The target is a nucleotidyltransferase domain-containing protein from Mesorhizobium sp.

Target sequence: MKSRSLLQAAGVFEMIFACRVAGICSDWYVFGSVARGAQLPSDIDILCIVQKPGDVSAVYRASEVHLLRAPIHLRILSVENEASLNFIKRCSAVPLL

Starting nanobody: QVQLVESGGGLVQAEGSLRLSCLVSGDIDEFYTWGWYRQAPGKQREFVARINSRGTALYADSVRGRFTISKDNSKKTLYLQMGSLQPEDTAVYYCRLKQLEPYWGQGTQVTVSS

In silico complex, binder last:
Amino acid sequence: MKSRSLLQAAGVFEMIFACRVAGICSDWYVFGSVARGAQLPSDIDILCIVQKPGDVSAVYRASEVHLLRAPIHLRILSVENEASLNFIKRCSAVPLL
Amino acid sequence: QVQLVESGGGLVQAEGSLRLSCLVSGDIDEFYTWGWYRQAPGKQREFVARINSRGTALYADSVRGRFTISKDNSKKTLYLQMGSLQPEDTAVYYCRLKQLEPYWGQGTQVTVSS
């Protein structure tokens, strides 16, 4: 099964859409074993980069129903935090469109 | 470095209850999921329950309504309250903490007799 099909079955794209409908300016990535092509992962590692640091709580609120239903491991960083941590490069995170 | 130590397993009669504990030592990330898995003899390890750093819990269908996962941040301890236990719940129960990397405990045996 391709990573996109796994992500869709887990509701990841619905979670991203819920955040965008809530007006949160954010960019989304997959990392970990799913990004490397795992078909039966224990977790689905998702990274969300928000433009505004104050939106971290808003992402959690908009995503909670999805986190209750699927094994999504969500990390949320601001653009400033990512610039300092270089998490995308360090973890070989793959963008989600 | 992170280490996990489970305790609270044992022998219990069917319909009984048991509470498992998992003590963590080391640095804990603000973006973790922490949970329980189990493995019965001759079977693959299976998911039981998990809770994230904000308290959102997910349960396997086979245990929903019977088991409750919780944590105490001040004690760095994860709990699994298991009720209405059946022989099918017999397994080694493993604590798992996922931060960037997953960490596993050594397991605690739960045996449910009929």
């Amino acid at each position: 099964m391709k990573s996109r099909s796994l992500l869709q079955a887990a509701g990841v794209f619905e979670m991203i859409f819920a955040c965008r409908v809530a007006g949160i300016c954010s960019d989304w990535y997959v990392f970990g074993s799913v990004a490397r092509g795992a078909q039966l992962p224990s977790d689905i590692d998702i990274l969300c980069i928000v433009q505004k640091p104050g939106d971290v709580s808003a992402v959690y609120r908009a995503s909670e129903v999805h986190l209750l239903r699927a094994p999504i491991h969500l990390r949320i960083l601001s653009v400033e935090n990512e610039a300092s941590l270089n998490f995308i490069k360090r973890c070989s995170a793959v963008p989600l469109l | 470095q992170v280490q996990l130590v489970e305790s609270g397993g044992g022998l219990v009669q069917a319909e009984g209850s048991l509470r498992l504990s998992c003590l963590v030592s080391g640095d804990i990330d603000e973006f973790y999921t922490w949970g329980w898995y189990r493995q019965a003899p001759g079977k693959q390890r299976e998911f039981v329950a998990r809770i994230n750093s904000r308290g959102t819990a997910l349960y396997a269908d086979s245990v929903r309504g019977r088991f409750t996962i919780s944590k105490d941040n001040s004690k760095k301890t994860l709990y699994l309250q298991m009720g209405s236990l059946q022989p099918e719940d017999t397994a080694v129960y493993y604590c798992r903490l996922k931060q960037l990397e997953p960490y596993w405990g050594q397991g605690t045996q739960v045996t449910v007799s009929s």

The structures and binding outcomes described here were all computed, not measured.

## Variant 1: T33W

Binder T33 in CDR1 (numbered sequentially along the chain) hydrogen-bonded to H73 on a target strand. With T33W, predicted binding was sharply reduced, and the nanobody could not be placed reliably. The indole ring was probably too large for the space beside H73. The starting design remained the baseline.

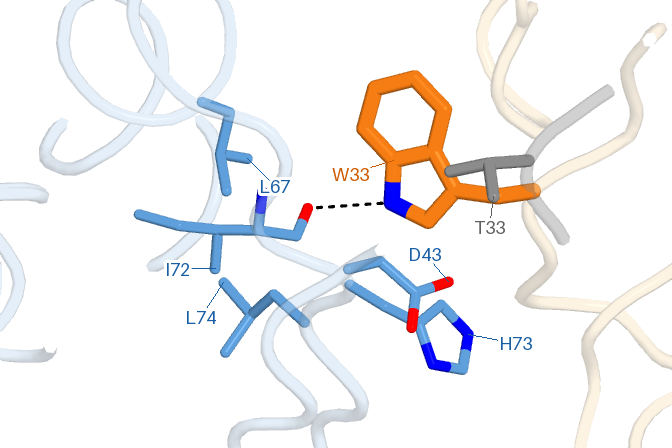
T33W near target D43, L67, I72, H73 and L74, with the old side chain in gray, the new one in orange and target residues in blue. Only one of the repeated predictions is pictured each time, with dashes for its possible hydrogen bonds; the text follows the consensus of the predictions, so the two can differ.

## Variant 2: K98T

In CDR3, K98 lay against target D43 and formed a salt bridge with D45. K98T came out far behind in the prediction and was discarded. No dependable binding mode emerged, likely because a short, neutral threonine could neither reach these aspartates nor balance their charge.

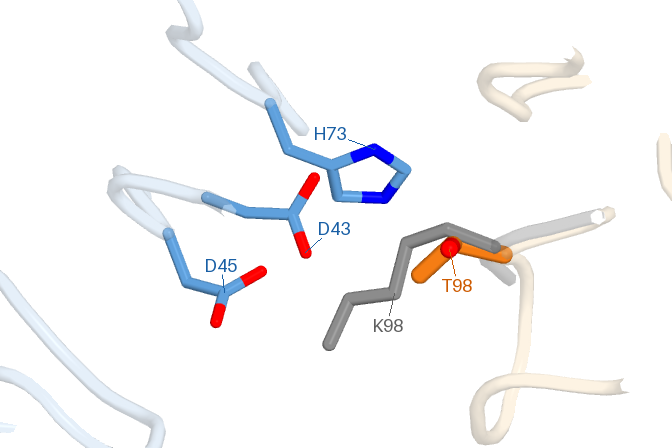
K98T superimposed on the baseline pose, with target D43, D45 and H73.

## Variant 3: T33S

T33S removed a methyl group from the residue hydrogen-bonded to target H73. It was computed to be favorable and became the baseline.

S33 kept the hydrogen bond and also nestled against H73. Neighboring binder Y32 gained contacts with target F31 and H73, plus a hydrogen bond to D45. Meanwhile, binder D29 lost its salt bridge with target R75, and the binder's own F31 left Y60 and R75. The smaller side chain may have let CDR1 settle differently, bringing Y32 into the interface.

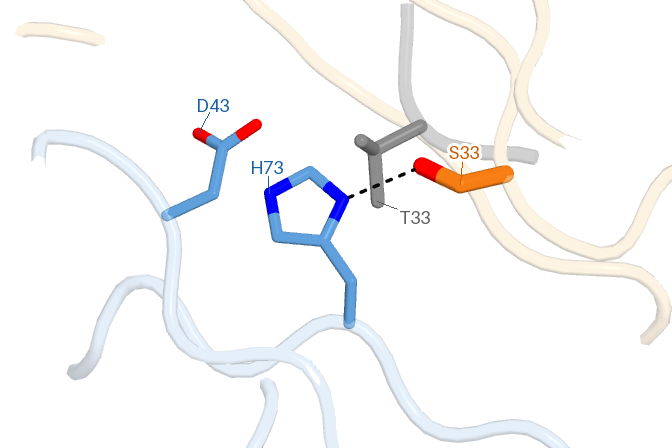
T33S beside target D43 and H73.

## Variant 4: R54W

In the baseline, CDR2 residue R54 hydrogen-bonded to S57 and rested against Y60, both on a target helix. R54W improved predicted binding and was carried forward.

W54 lay against both residues, while binder S53 traded a hydrogen bond to Y60 for a packing contact. A broad aromatic ring plausibly covered this helix face better than a flexible, charged chain.

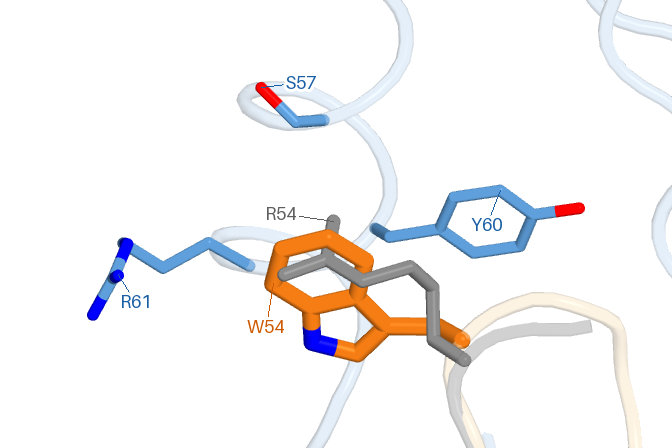
R54W with target S57, Y60 and R61.

## Variant 5: R50V

R50 in CDR2 hydrogen-bonded to the backbone of target L67, A70 and I72 and leaned on H73. R50V was computed to be strongly unfavorable and was dropped. Its placement on the target was uncertain. Arginine can donate hydrogen bonds to carbonyls exposed where a helix ends, a role valine presumably left unfilled.

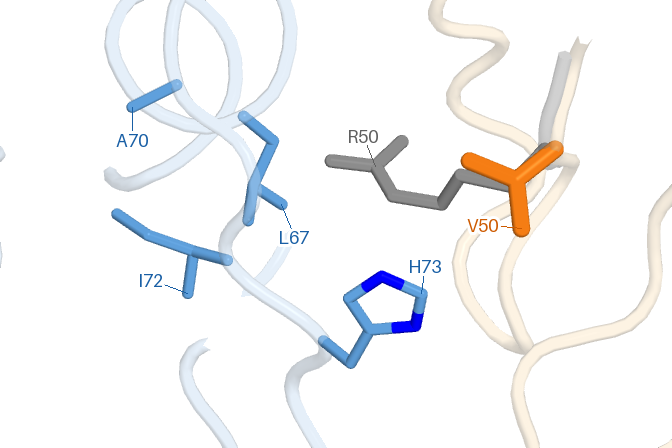
R50V overlaid on the baseline pose, with target L67, A70, I72 and H73.

## Variant 6: L100F

CDR3 residue L100 sat against a helical patch formed by target F87, R90 and C91. After L100F, predicted binding was essentially unchanged, so the baseline kept leucine. Phenylalanine touched the same residues, suggesting that the patch accepted a larger hydrophobic group without rewarding it.

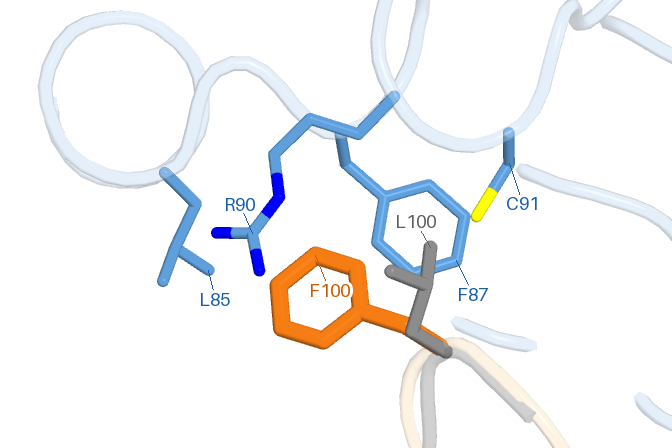
L100F among target L85, F87, R90 and C91.

## Variant 7: S53K

Binder S53 in CDR2 was tucked against target Y60. The S53K variant fell far behind in the prediction and was not kept.

K53 made no persistent contact with the target, and binder W54 lost touch with S57, although T56 gained a hydrogen bond to Y60. The long, charged side chain probably did not fit where serine had, disturbing the loop's seating on the helix.

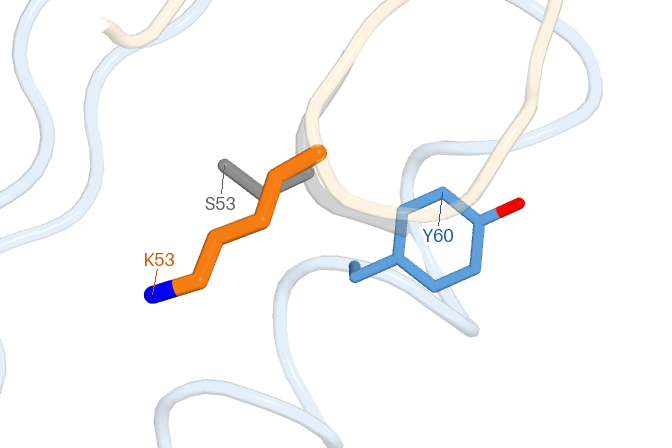
S53K next to target Y60.

## Variant 8: L100S

L100S put a small polar residue in place of the leucine covering target F87, R90 and C91. Predicted binding was reduced, and the baseline stood.

S100 reached only F87, and a new backbone hydrogen bond from binder Q99 to target R75 did not make up the difference. Since phenylalanine had been tolerated, the likely cost was lost nonpolar coverage.

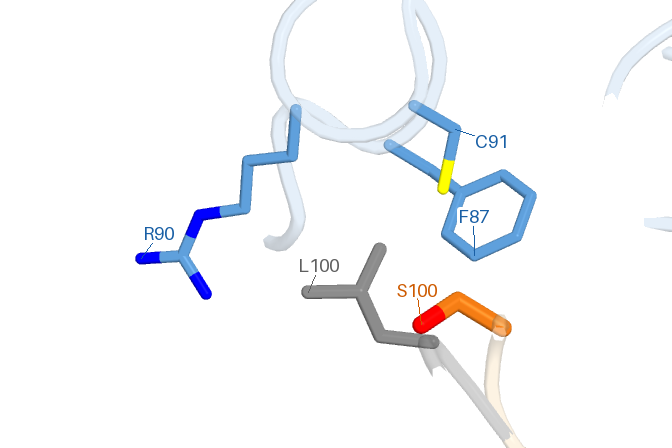
L100S facing target F87, R90 and C91.

## Variant 9: L58E

L58 in CDR2 contacted target R69 and P71, just past the end of a helix. L58E was computed to be highly unfavorable and was set aside. The model found no convincing docked arrangement. Despite the nearby arginine, a carboxylate may have been poorly suited to the nonpolar groups and backbone carbonyls of this turn.

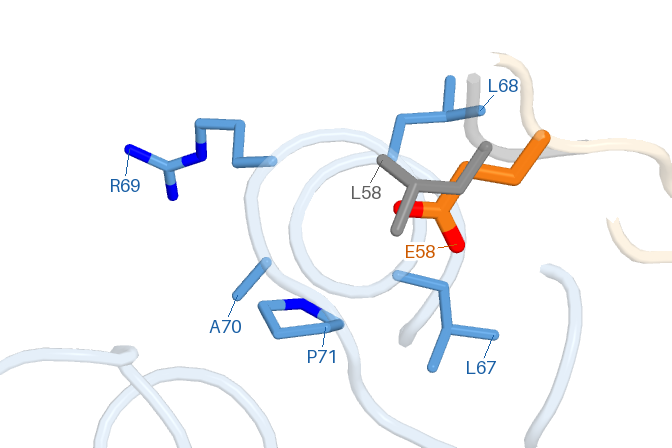
L58E with target L67, L68, R69, A70 and P71.

## Variant 10: R50A

R50A cut back to a methyl group the arginine that bonded to the backbone of target L67, A70 and I72 and touched H73. It came out far behind the baseline in the prediction and was rejected. As with valine, no trustworthy complex resulted. That even alanine fared this way pointed to the missing arginine interactions more than to a clash with valine's branch.

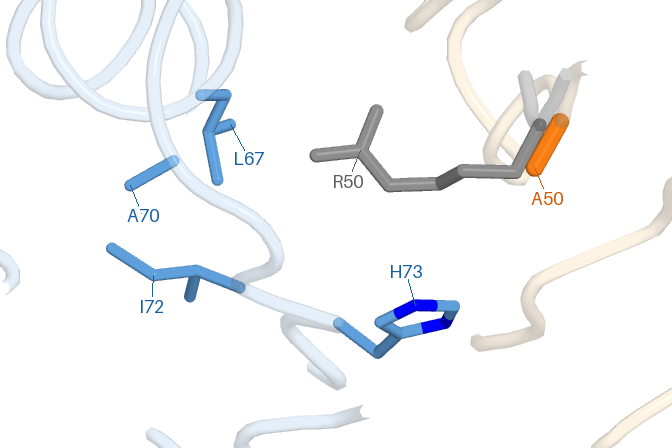
R50A placed on the baseline pose, with target L67, A70, I72 and H73.

## Variant 11: Y32T

Binder Y32 in CDR1 lay against target F31, H73, L74 and R75 and hydrogen-bonded to D45. Y32T greatly reduced predicted binding and was not retained. The binding mode became ill-defined. Threonine also has a hydroxyl, but was likely too short to reach D45 or to replace the ring's packing.

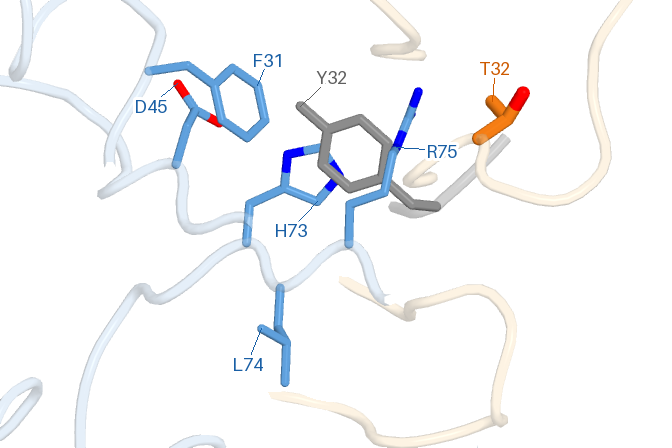
Y32T with target F31, D45, H73, L74 and R75.

## Variant 12: L58K

L58K introduced a positive charge where leucine touched target R69 and P71. The variant came out about level in the prediction, leaving the baseline in place.

K58 hydrogen-bonded to the backbone of target L68. Binder T56 left L67 to contact and hydrogen-bond with E64, while R50 lost its bonds to the backbone of L67 and I72. These gains and losses may have canceled out. Unlike glutamate, lysine can donate a hydrogen bond to a carbonyl, which might explain why it was tolerated.

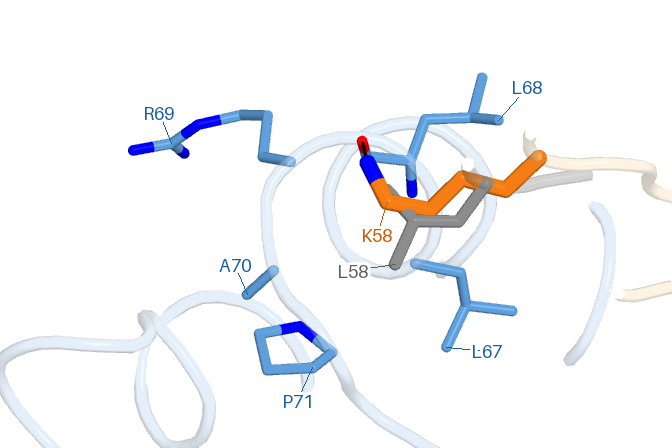
L58K beside target L67, L68, R69, A70 and P71.

## Variant 13: Y32F

Y32F removed only the hydroxyl of the tyrosine that bonded to target D45 and contacted target F31, H73, L74 and R75. The mutation was computed to be unfavorable, and tyrosine stayed.

F32 preserved the ring contacts but lost the bond to D45. The setback was smaller than with threonine, suggesting that ring and hydroxyl each contributed.

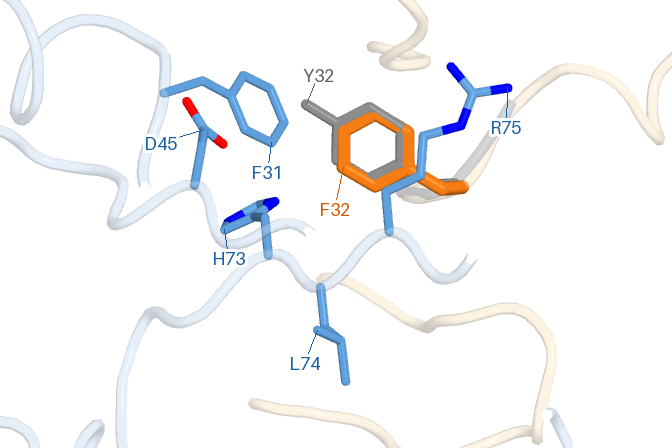
Y32F with target F31, D45, H73, L74 and R75.

## Variant 14: S33R

Binder S33 sat against target H73 and hydrogen-bonded to it. With S33R, predicted binding dropped steeply, so serine was retained. The nanobody had no well-defined position on the target. Although target D43 and D45 were nearby, arginine fared much as tryptophan had, consistent with a tight space that favored a small residue.

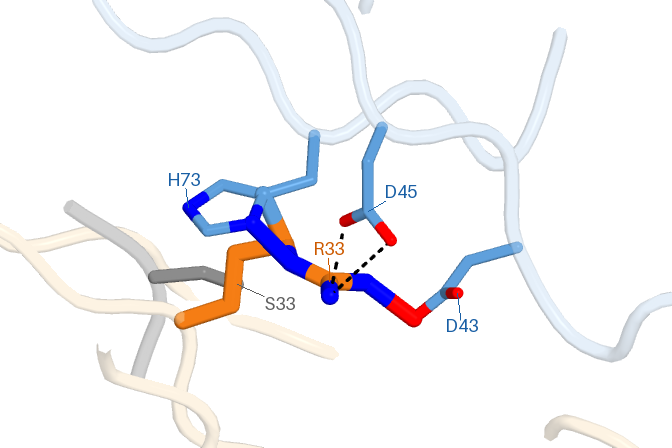
S33R near target D43, D45 and H73.

## Variant 15: L58V

L58V shortened the hydrophobic side chain that touched target R69 and P71. It came out ahead in the prediction and became the baseline.

V58 rested against target L68 instead. Binder T56 again moved from L67 to contact and hydrogen-bond with E64, and R50 again gave up its bonds to the backbone of L67 and I72. The same shifts had brought no gain with lysine, so they could not explain the result alone. The compact, nonpolar contact with L68 may have made the difference.

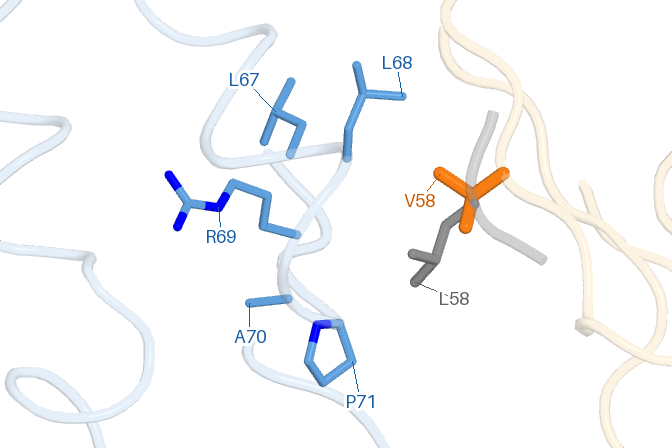
L58V with target L67, L68, R69, A70 and P71.

## Variant 16: R50Q

In this baseline, binder R50 hydrogen-bonded to the backbone of target A70 and lay against H73. R50Q was computed to be very unfavorable and was not adopted. No reliable complex was obtained. Glutamine can donate hydrogen bonds but is shorter and neutral, so arginine's reach, charge or both probably mattered.

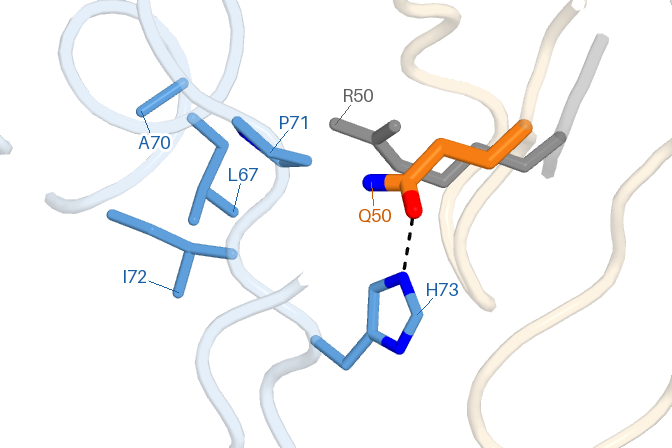
R50Q superimposed on the baseline pose, with target L67, A70, P71, I72 and H73.

## The final design

The best design combined T33S, R54W and L58V. It came out far ahead of the starting nanobody in the prediction, with a confidently modelled interface.

Final sequence: QVQLVESGGGLVQAEGSLRLSCLVSGDIDEFYSWGWYRQAPGKQREFVARINSWGTAVYADSVRGRFTISKDNSKKTLYLQMGSLQPEDTAVYYCRLKQLEPYWGQGTQVTVSS

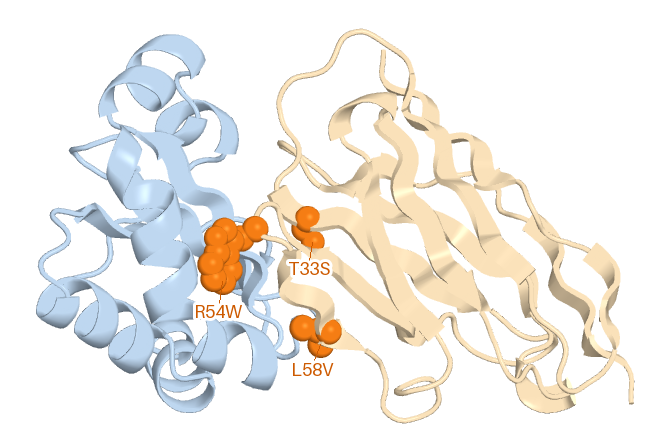
The final complex, with the target in pale blue, the binder in pale orange and the side chains that differ from the start as orange spheres.

## What this target wants from a binder

The predictions favor a binder centered on target H73 and the acidic D43 and D45. Binder Y32, S33, R50 and K98 all touched H73 in the final model. The preferred residues were tyrosine at 32, with its hydroxyl bonded to D45; a small serine at 33; arginine at 50, reaching the A70 backbone; and lysine at 98, salt-bridged to both aspartates. Binder R96 also paired with D43, though it was never varied.

Around that center, the predictions favor a small residue at binder position 53 against target Y60, tryptophan at 54 over Y60 and R61, valine at 58 against L68, and leucine or phenylalanine at 100 over F87, R90 and C91.

They argue most strongly against bulk at 33, lysine at 53, glutamate at 58, and removing R50, K98 or the ring of Y32. Losing the Y32 hydroxyl or shrinking L100 to serine carried smaller but clear predicted costs.